The target is a PPC domain-containing protein from Acetobacteraceae.

Target sequence: MSPRRLAQPGPALAPRVESVAGHALPLALTLAPGLPLLEAVTRAVHAAGFDSAALELEGGAFAPFSYVLPAPSPDASHAAYYSATHTPPGGARLERACITFGRRAGQPWLHCHAVWQEAAGRRGGHVLPEETMLASPIAARAWGLGGIALVSEPDAETNFTIFRPVPAAGAPRPGALPAAGLRIRPNEDAATALGTAARRHGLRQPVLRGSLGSLIGARFERGGTVEDYATEMLFTGDGLGIALADMQGRVHEGVLRPGENPVCITIEALLVDEA

Starting minibinder sequence: MVSETFRLYRLEDGFFLAGTRYDERTGRRKRFFLMFPLEERDELEEYIREYRRKYGRYFRLILVR

The predicted pose of the binder on its target:
């Protein structure tokens, strides 16, 4: 069976998988209420002494809460695009989120995919970090990065601004774990790219932390499928387990079947050696 | 008693190995995943052989599809 593909507006750029080895320090952070998500994360990560991190949130409340979903592109400038902004009345109660945190044009920035409850039910999607306000303190697990910086830059293949890992200074702090930061480009199989990177970097027990991206649909080990050609997903940290929002914001869960899950726009991943 | 079950997928561009492994440092079973390109079949075979030696009858390899 031929892999699903989506034509991107720009050329296929090399390397197809960018990866950088470094270190990740596990952190327990508290995100302060009454702030936009971007500011809350920036303060907590910078106070811990890091400029880049992966984060995982579980629980908490946001009001207002703003997000977008994958949508068809109105023209040839993108393979897929974003819906209009959704801001559900009454905000959202967070189930879980994955965050890439670093810099865009020299300023703190983050990319967040989440699953939550709103008045209309369970939803998932791409959270807008400047338009989403914490209504409660939120406990976060984070991995502060050394040797790796996460930088969001214009990407000529996709015409989006995309996080990628770059080498950075920084000796490992006590307690830091070996890690690799990745950016996986469109049409690459997610599972094989992650498995190759795990071997390349010699990670003995790789775990995906704070990792997220988009797939062209989905095919799960237990036979479930998602047919929407653009999605927003996050890794649960249980092997290749994911939660994935389709173009209607419906949440699908499962373990990715290897070889059958091509990337739509990007995957931003942190593999942490938790041996 | 500790047992290990691995799932092996034959793909067009190589072999994908996944499963759970007992981690003696933490006392927990953890999921893993590894990819072996076609030219690294010998490395895959040695990886599997090591687990067969270590676990004997408590190691199981499932060939998927």
């Amino acid at each position: 069976m031929s892999p699903r593909r989506l034509a991107q507006p720009g050329p296929a750029l090399a390397p197809r998988v960018e990866s950088v080895a470094g270190h990740a320090l596990p952190l327990a952070l508290t995100l302060a209420p009454g702030l936009p998500l971007l500011e809350a994360v920036t303060r907590a990560v910078h106070a811990a002494g890091f400029d880049s991190a992966a984060l995982e949130l579980e629980g908490g409340a946001f009001a207002p809460f703003s997000y977008v979903l994958p949508a068809p592109s109105p023209d040839a400038s993108h393979a897929a695009y974003y819906s209009a902004t959704h801001t559900p009345p009454g905000g959202a109660r967070l189930e879980r989120a994955c965050i890439t945190f670093g810099r865009r044009a020299g300023q703190p920035w983050l990319h967040c995919h989440a699953v939550w409850q709103e008045a209309a039910g369970r939803r998932g999607g791409h959270v807008l970090p400047e338009e989403t306000m914490l209504a409660s303190p939120i406990a976060a697990r984070a991995w502060g990065l050394g040797g790796i910086a996460l930088v969001s830059e214009p990407d000529a293949e996709t015409n989006f601004t995309i996080f990628r890992p770059v080498p950075a200074a920084g000796a490992p702090r006590p307690g830091a774990l070996p890690a690799a930061g990745l950016r996986i480009r469109p049409n690459e199989d997610a599972a094989t790219a992650l498995g190759t990177a795990a071997r390349r970097h010699g990670l003995r027990q790789p775990v995906l932390r704070g990792s997220l991206g988009s797939l062209i649909g989905a095919r799960f080990e237990r036979g479930g499928t998602v047919e929407d050609y653009a999605t927003e997903m996050l890794f649960t940290g249980d092997g290749l387990g994911i939660a994935l929002a389709d173009m209607q914001g419906r949440v699908h869960e499962g373990v990715l079947r290897p070889g059958e899950n091509p990337v739509c726009i990007t995957i931003e991943a942190l593999l942490v050696d938790e041996a | 008693m500790v047992s290990e079950t691995f799932r092996l997928y034959r793909l067009e561009d190589g072999f994908f190995l996944a499963g759970t492994r007992y981690d003696e440092r933490t006392g927990r079973r953890k999921r893993f995943f590894l990819m072996f390109p076609l030219e690294e079949r010998d490395e895959l075979e040695e990886y599997i052989r090591e687990y067969r030696r270590k676990y004997g009858r408590y190691f199981r390899l499932i060939l998927v599809r």

Every structure and binding effect described here was computed, not measured.

## Candidate 1: F16W and F33L

The F16W/F33L variant's affinity was estimated to be far below that of the starting design, the first incumbent. The binder's Phe16 had rested against target Ala191, Thr192, Leu240 and Pro258, and its Phe33 against Leu194, Gly195, Gly239 and Leu240. With both rings replaced, the complex could not be modelled reliably, and neither substitution could be blamed individually.

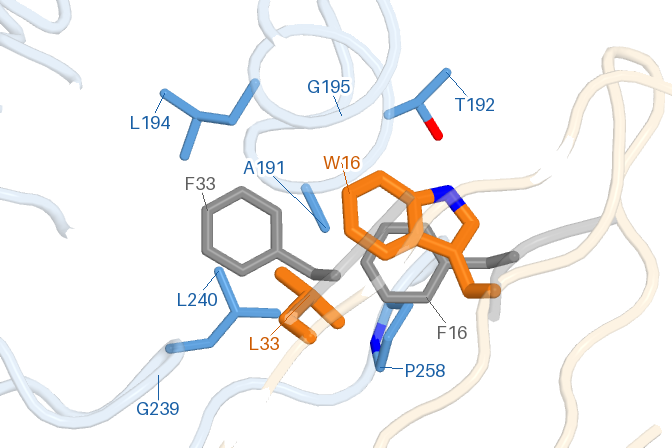
F16W and F33L near target Ala191, Leu194, Leu240 and Pro258, with old side chains in gray, new ones in orange and target residues in blue. Throughout, dashed lines are the polar contacts of just the one model drawn; the text counts only contacts that most of the models share.

## Candidate 2: Y58N and L63F

Here Y58N and L63F kept predicted binding about level. Neither binder position, one in a loop and the other on strand 4, made lasting contact with the target before or after.

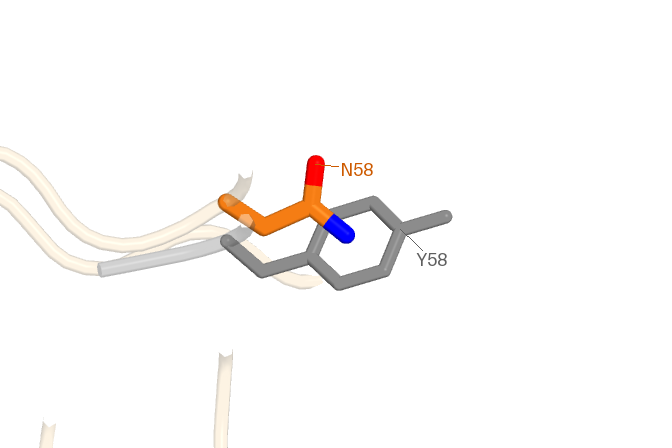
Y58N, with no target residue near enough to draw.

## Candidate 3: E43Q

Given E43Q, the variant was expected to roughly equal the incumbent. On the binder's helix, Glu43 had only grazed target Arg199, whereas glutamine hydrogen-bonded to it. The new bond may simply have offset the lost attraction between opposite charges.

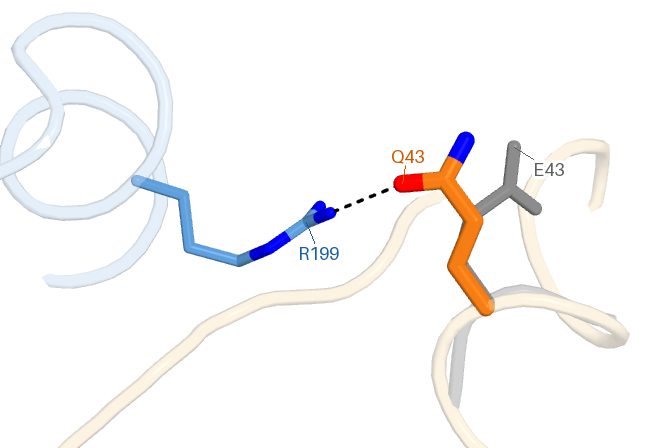
E43Q beside target Arg199.

## Candidate 4: F16W

For F16W alone, binding was predicted to fall. The tryptophan on binder strand 2 still met target Ala191, Leu240 and Pro258, but exchanged Thr192 for Gly195. Binder Arg31 and Phe33 gained contacts, while Arg21 lost its hydrogen bonds to target Arg204 and Gln205. The larger ring probably shifted how the binder sat.

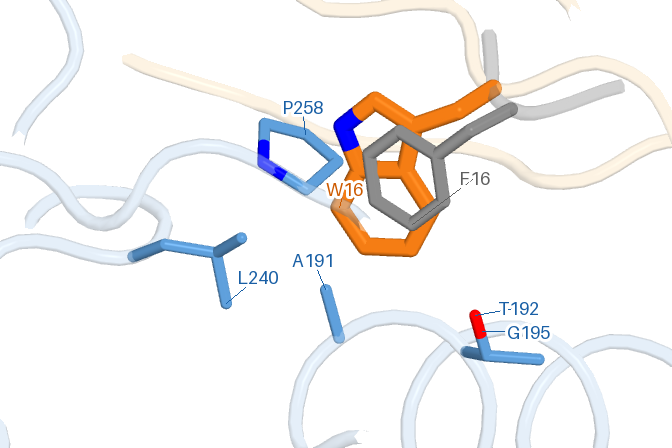
F16W among target Ala191, Thr192, Gly195, Leu240 and Pro258.

## Candidate 5: M35F and R49A

Under M35F and R49A, modelled binding was essentially unaffected. Phe35, on binder strand 3, lost the methionine's contact with target Thr196 but stayed against Thr192 and Gly195. It also kept the main-chain hydrogen bonds to target Gly195 and Arg199, which may matter more than the side chain. Binder position 49 stayed clear of the target.

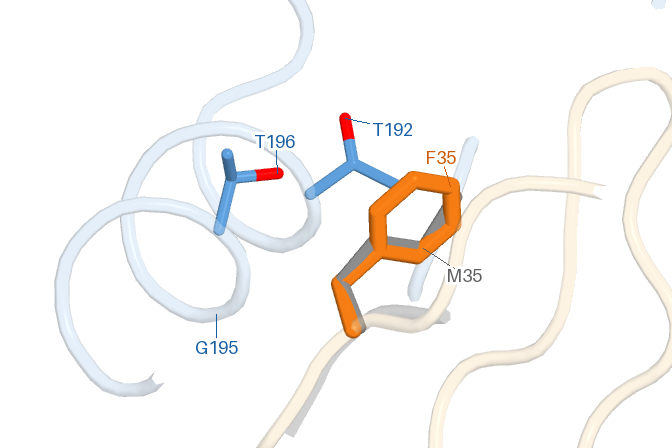
M35F beside target Thr192, Gly195 and Thr196.

## Candidate 6: F33H

With F33H, recognition of the target was predicted to deteriorate sharply. Histidine, on binder strand 3, still reached target Leu194 and Leu240 but lost Gly195 and Gly239. Glycines let a broad ring lie close to the backbone, and the smaller, polar imidazole seemed a poor match for this nonpolar site.

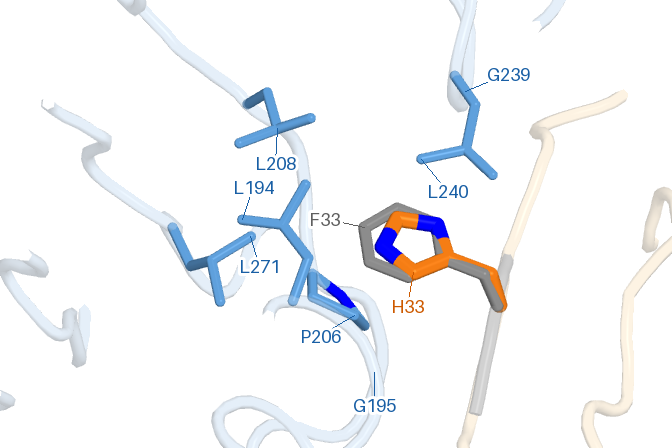
F33H among target Leu194, Gly195, Gly239 and Leu240.

## Candidate 7: F36W

The F36W variant's affinity was estimated to exceed the incumbent's. Both rings, on binder strand 3, lay against target Arg199, but an indole offers an arginine a broader, more electron-rich face, which may explain the gain. Binder Leu34 also came to touch target Ala198. This candidate became the incumbent.

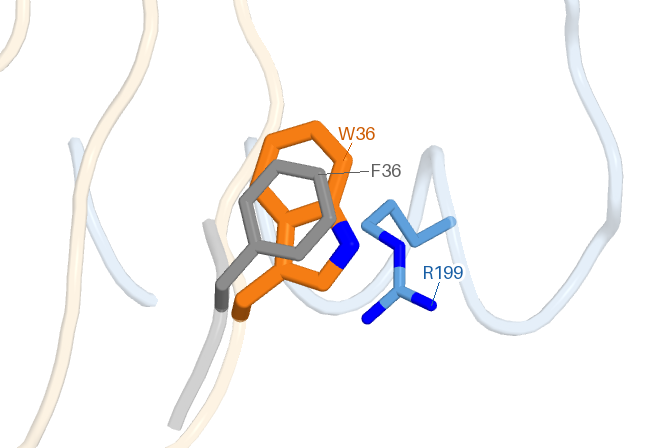
F36W beside target Arg199.

## Candidate 8: R7K and R25S

Here R7K and R25S left predicted binding much as it was. Binder position 7 brushed target Glu221 with either basic residue, and serine at position 25 gave up only a glancing contact with target Ala275.

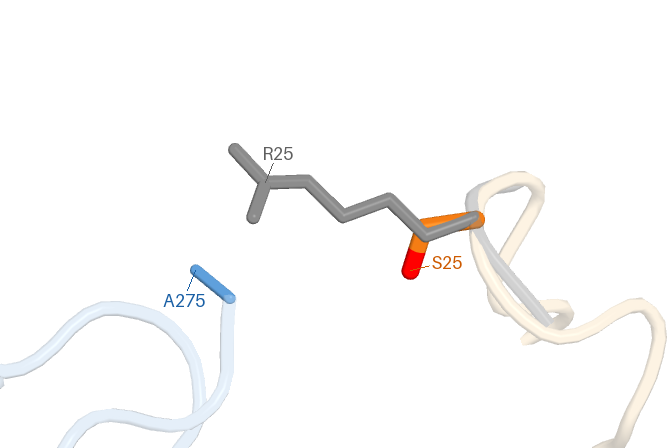
R25S near target Ala275.

## Candidate 9: F33M

Given F33M, the variant was expected to fall far short of the incumbent. In the incumbent, binder Phe33 also reached target Leu208 and Leu271. Methionine retained Leu208, Gly239 and Leu240 but lost Leu194, Gly195 and Leu271. Hydrophobicity alone apparently could not replace the breadth and rigidity of a phenyl ring.

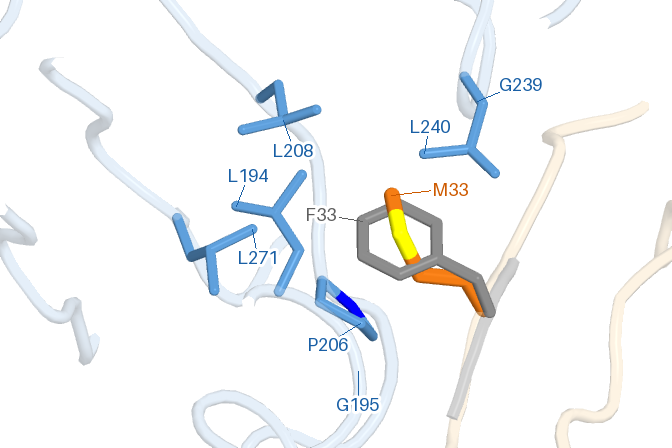
F33M among target Leu194, Gly195, Leu208, Gly239, Leu240 and Leu271.

## Candidate 10: L11S and F32L

For L11S with F32L, binding was predicted to drop steeply. Leu11, on binder strand 1, had covered target Pro258 and Gly259, and Phe32 had skimmed target Gln205; neither replacement held a contact. Binder Phe33 also slipped from target Gly195 toward Pro206. Losing the leucine's nonpolar cover was a plausible cause, though the substitutions were never separated.

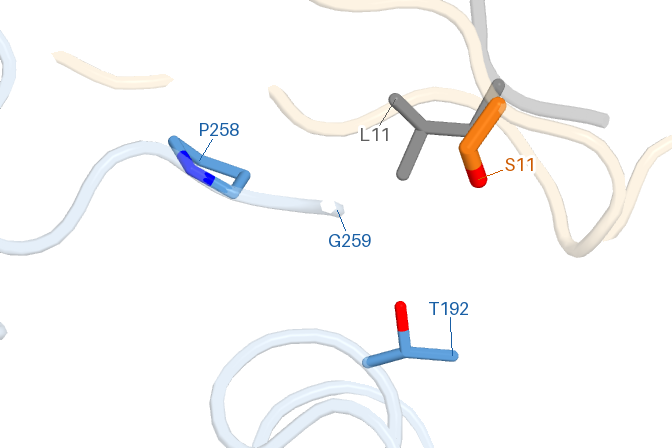
L11S near target Thr192, Pro258 and Gly259.

## Candidate 11: Y9N and P37T

Under Y9N and P37T, modelled binding was better. Tyr9, on binder strand 1, had hydrogen-bonded to target Glu221 and leaned on Pro258, whereas asparagine only grazed the proline. Binder position 37 exchanged a faint contact with target Arg199 for one with Arg200.

These local changes did not explain the gain, but contacts shifted elsewhere. Binder Glu4 bonded to target Gln205, and binder Arg21 moved its hydrogen bond from the target backbone at Arg204 to that at Glu274. Both substitutions were carried forward.

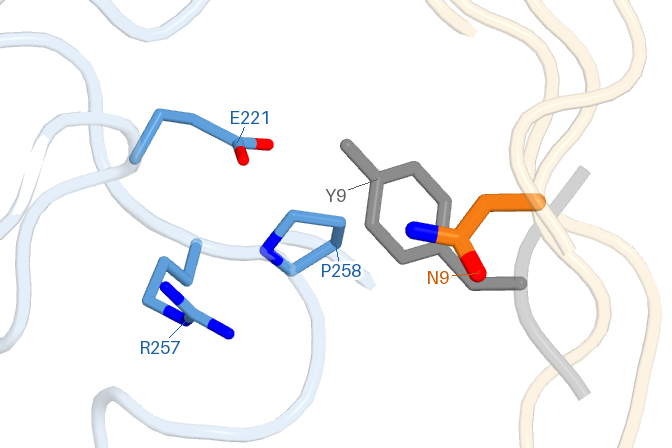
Y9N near target Glu221, Arg257 and Pro258.

## Candidate 12: E4M and K30L

With E4M and K30L, recognition was predicted to improve. Leucine at position 30, on binder strand 3, gave up the lysine's salt bridge to target Glu274 but stayed against that residue and reached Val207. Binder Met4 lost the glutamate's hydrogen bond to target Gln205, which bonded to binder Tyr51 instead. Nonpolar contact with the valine may have been worth more than the ion pair, although neither substitution was tested alone. The pair joined the incumbent.

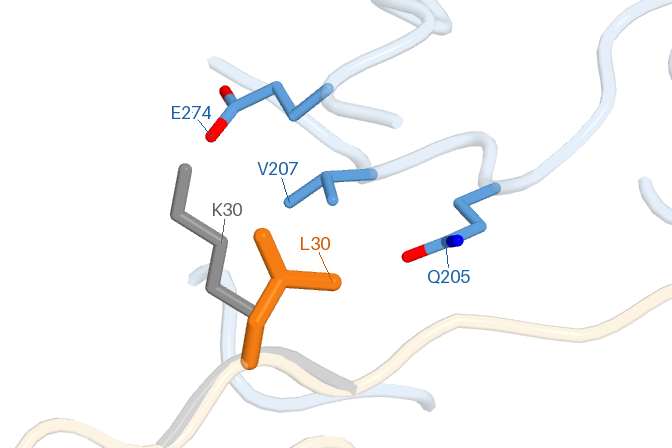
K30L beside target Gln205, Val207 and Glu274.

## Candidate 13: M4L and L34H

The M4L/L34H variant's affinity was estimated to be lower than the incumbent's. Binder position 4 remained marginal. His34, on strand 3, kept the leucine's contacts with target Ala198, Arg199 and Pro206 and added hydrogen bonds to the backbone of Leu203 and Arg204. However, binder Leu30 lost target Val207, and binder Tyr51 lost its bond to Gln205, which may have outweighed the additions.

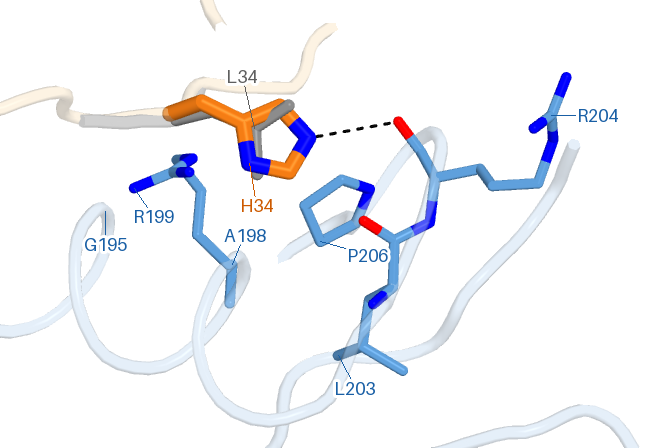
L34H among target Ala198, Arg199, Leu203, Arg204 and Pro206.

## Candidate 14: E50D

Here E50D held predicted binding about steady. The shorter acid on the binder's helix preserved the salt bridge to target Arg204, whose flexible side chain could presumably reach either.

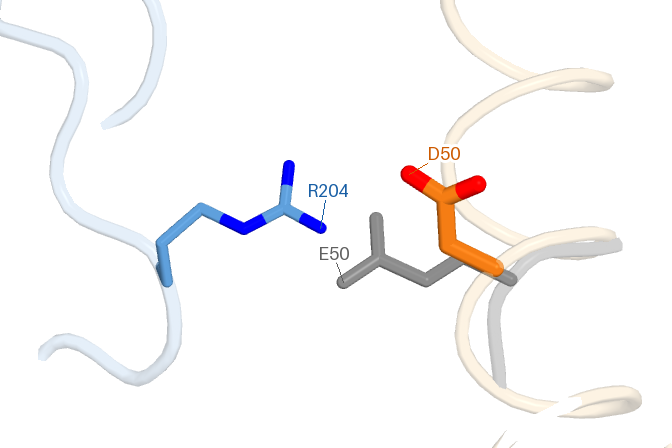
E50D beside target Arg204.

## Candidate 15: L34H and M35F

Given L34H and M35F, the variant was expected to bind less well than the incumbent. Binder His34 again bonded to the backbone of target Leu203 and Arg204, while Phe35 lost the main-chain hydrogen bond to target Gly195. Since M35F had been tolerated in an earlier pairing, suspicion fell on the histidine, though it was never isolated. Its new bonds may not have repaid the cost of burying a polar ring.

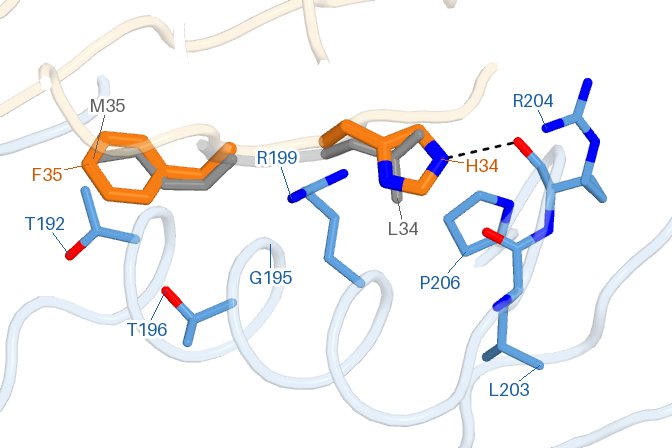
L34H and M35F near target Thr192, Gly195, Arg199, Leu203, Arg204 and Pro206.

## Candidate 16: F33I and W36R

For F33I with W36R, binding was predicted to fall drastically, and no trustworthy bound arrangement emerged. The binder lost both the phenyl ring in the target's leucine-and-glycine pocket and the indole against Arg199. Branched isoleucine probably fitted the pocket poorly, and Arg36 would have faced a like charge; either could have contributed.

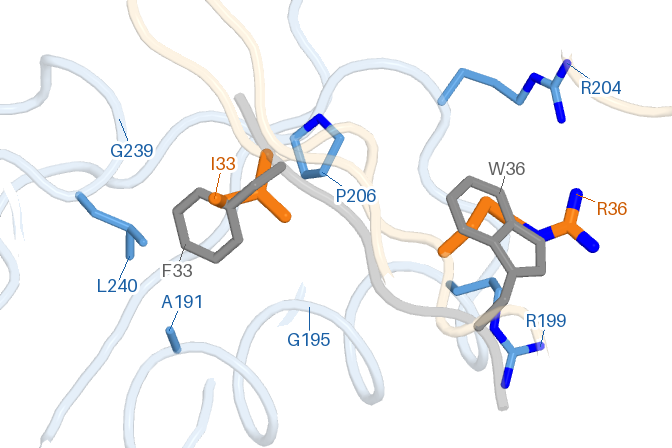
F33I and W36R, laid onto the incumbent's pose, near target Gly195, Arg199, Gly239 and Leu240.

## Candidate 17: L34F and E50P

Under L34F and E50P, modelled binding hardly moved. Binder Phe34 kept the leucine's contacts and added target Leu203. Pro50 lost the salt bridge to target Arg204, and binder Tyr47 no longer lay against that arginine. The substitutions may have been individually harmless or may have offset each other.

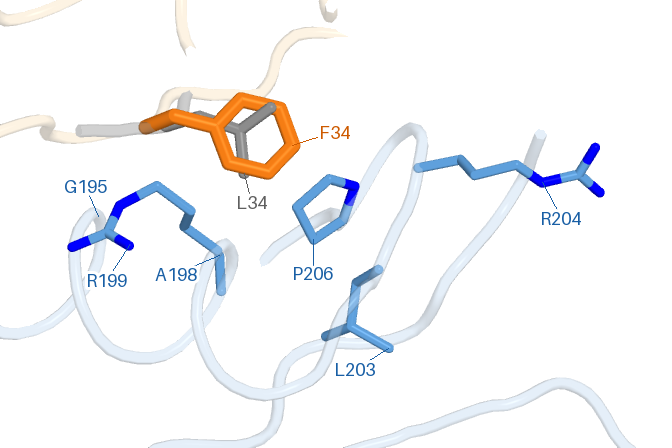
L34F among target Ala198, Arg199, Leu203 and Pro206.

## Candidate 18: R31H and E50G

With R31H and E50G, recognition was predicted to remain largely unaltered. Binder His31, on strand 3, still touched target Asp238 but formed no salt bridge, and Gly50 lost contact with target Arg204. Neither ion pair appeared essential, perhaps because water competes well for surface charges.

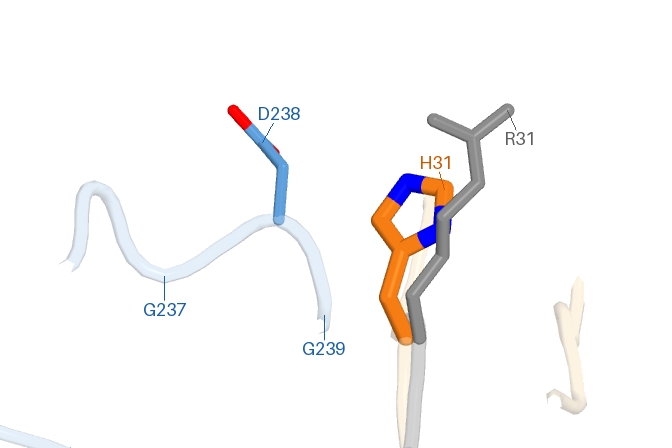
R31H beside target Gly237, Asp238 and Gly239.

## What the predictions favor

The best design was candidate 12, carrying E4M, Y9N, K30L, F36W and P37T. Its interface was modelled with confidence, and it was predicted to bind far better than the starting design.

Final sequence: MVSMTFRLNRLEDGFFLAGTRYDERTGRRLRFFLMWTLEERDELEEYIREYRRKYGRYFRLILVR

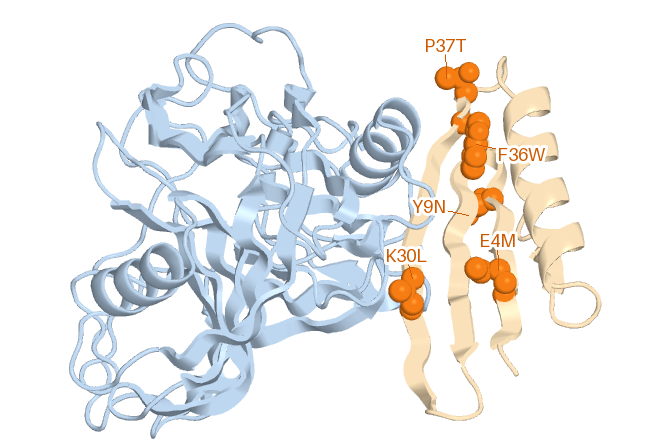
The final complex, with the target in pale blue, the binder in pale orange and the side chains that differ from the start as orange spheres.

The predictions favored an interface built on binder strand 3. Position 33 needed phenylalanine against target Leu194, Gly195, Leu208, Gly239 and Leu240, and every candidate that replaced it fared far worse. Tryptophan was preferred at binder position 36, against target Arg199. Position 34 suited a nonpolar residue beside target Ala198 and Pro206, while position 35 supplied main-chain hydrogen bonds to target Gly195 and Arg199.

Around this core, the predictions favored binder Phe16 against target Ala191, Leu240 and Pro258. With less certainty, because they changed only in pairs, they also favored Leu11 over target Pro258 and Leu30 against target Val207. The salt bridges from binder positions 30, 31 and 50 appeared dispensable. The substitutions to avoid were any replacement of binder Phe33, tryptophan at 16 and, more tentatively, histidine at 34, serine at 11 and arginine at 36.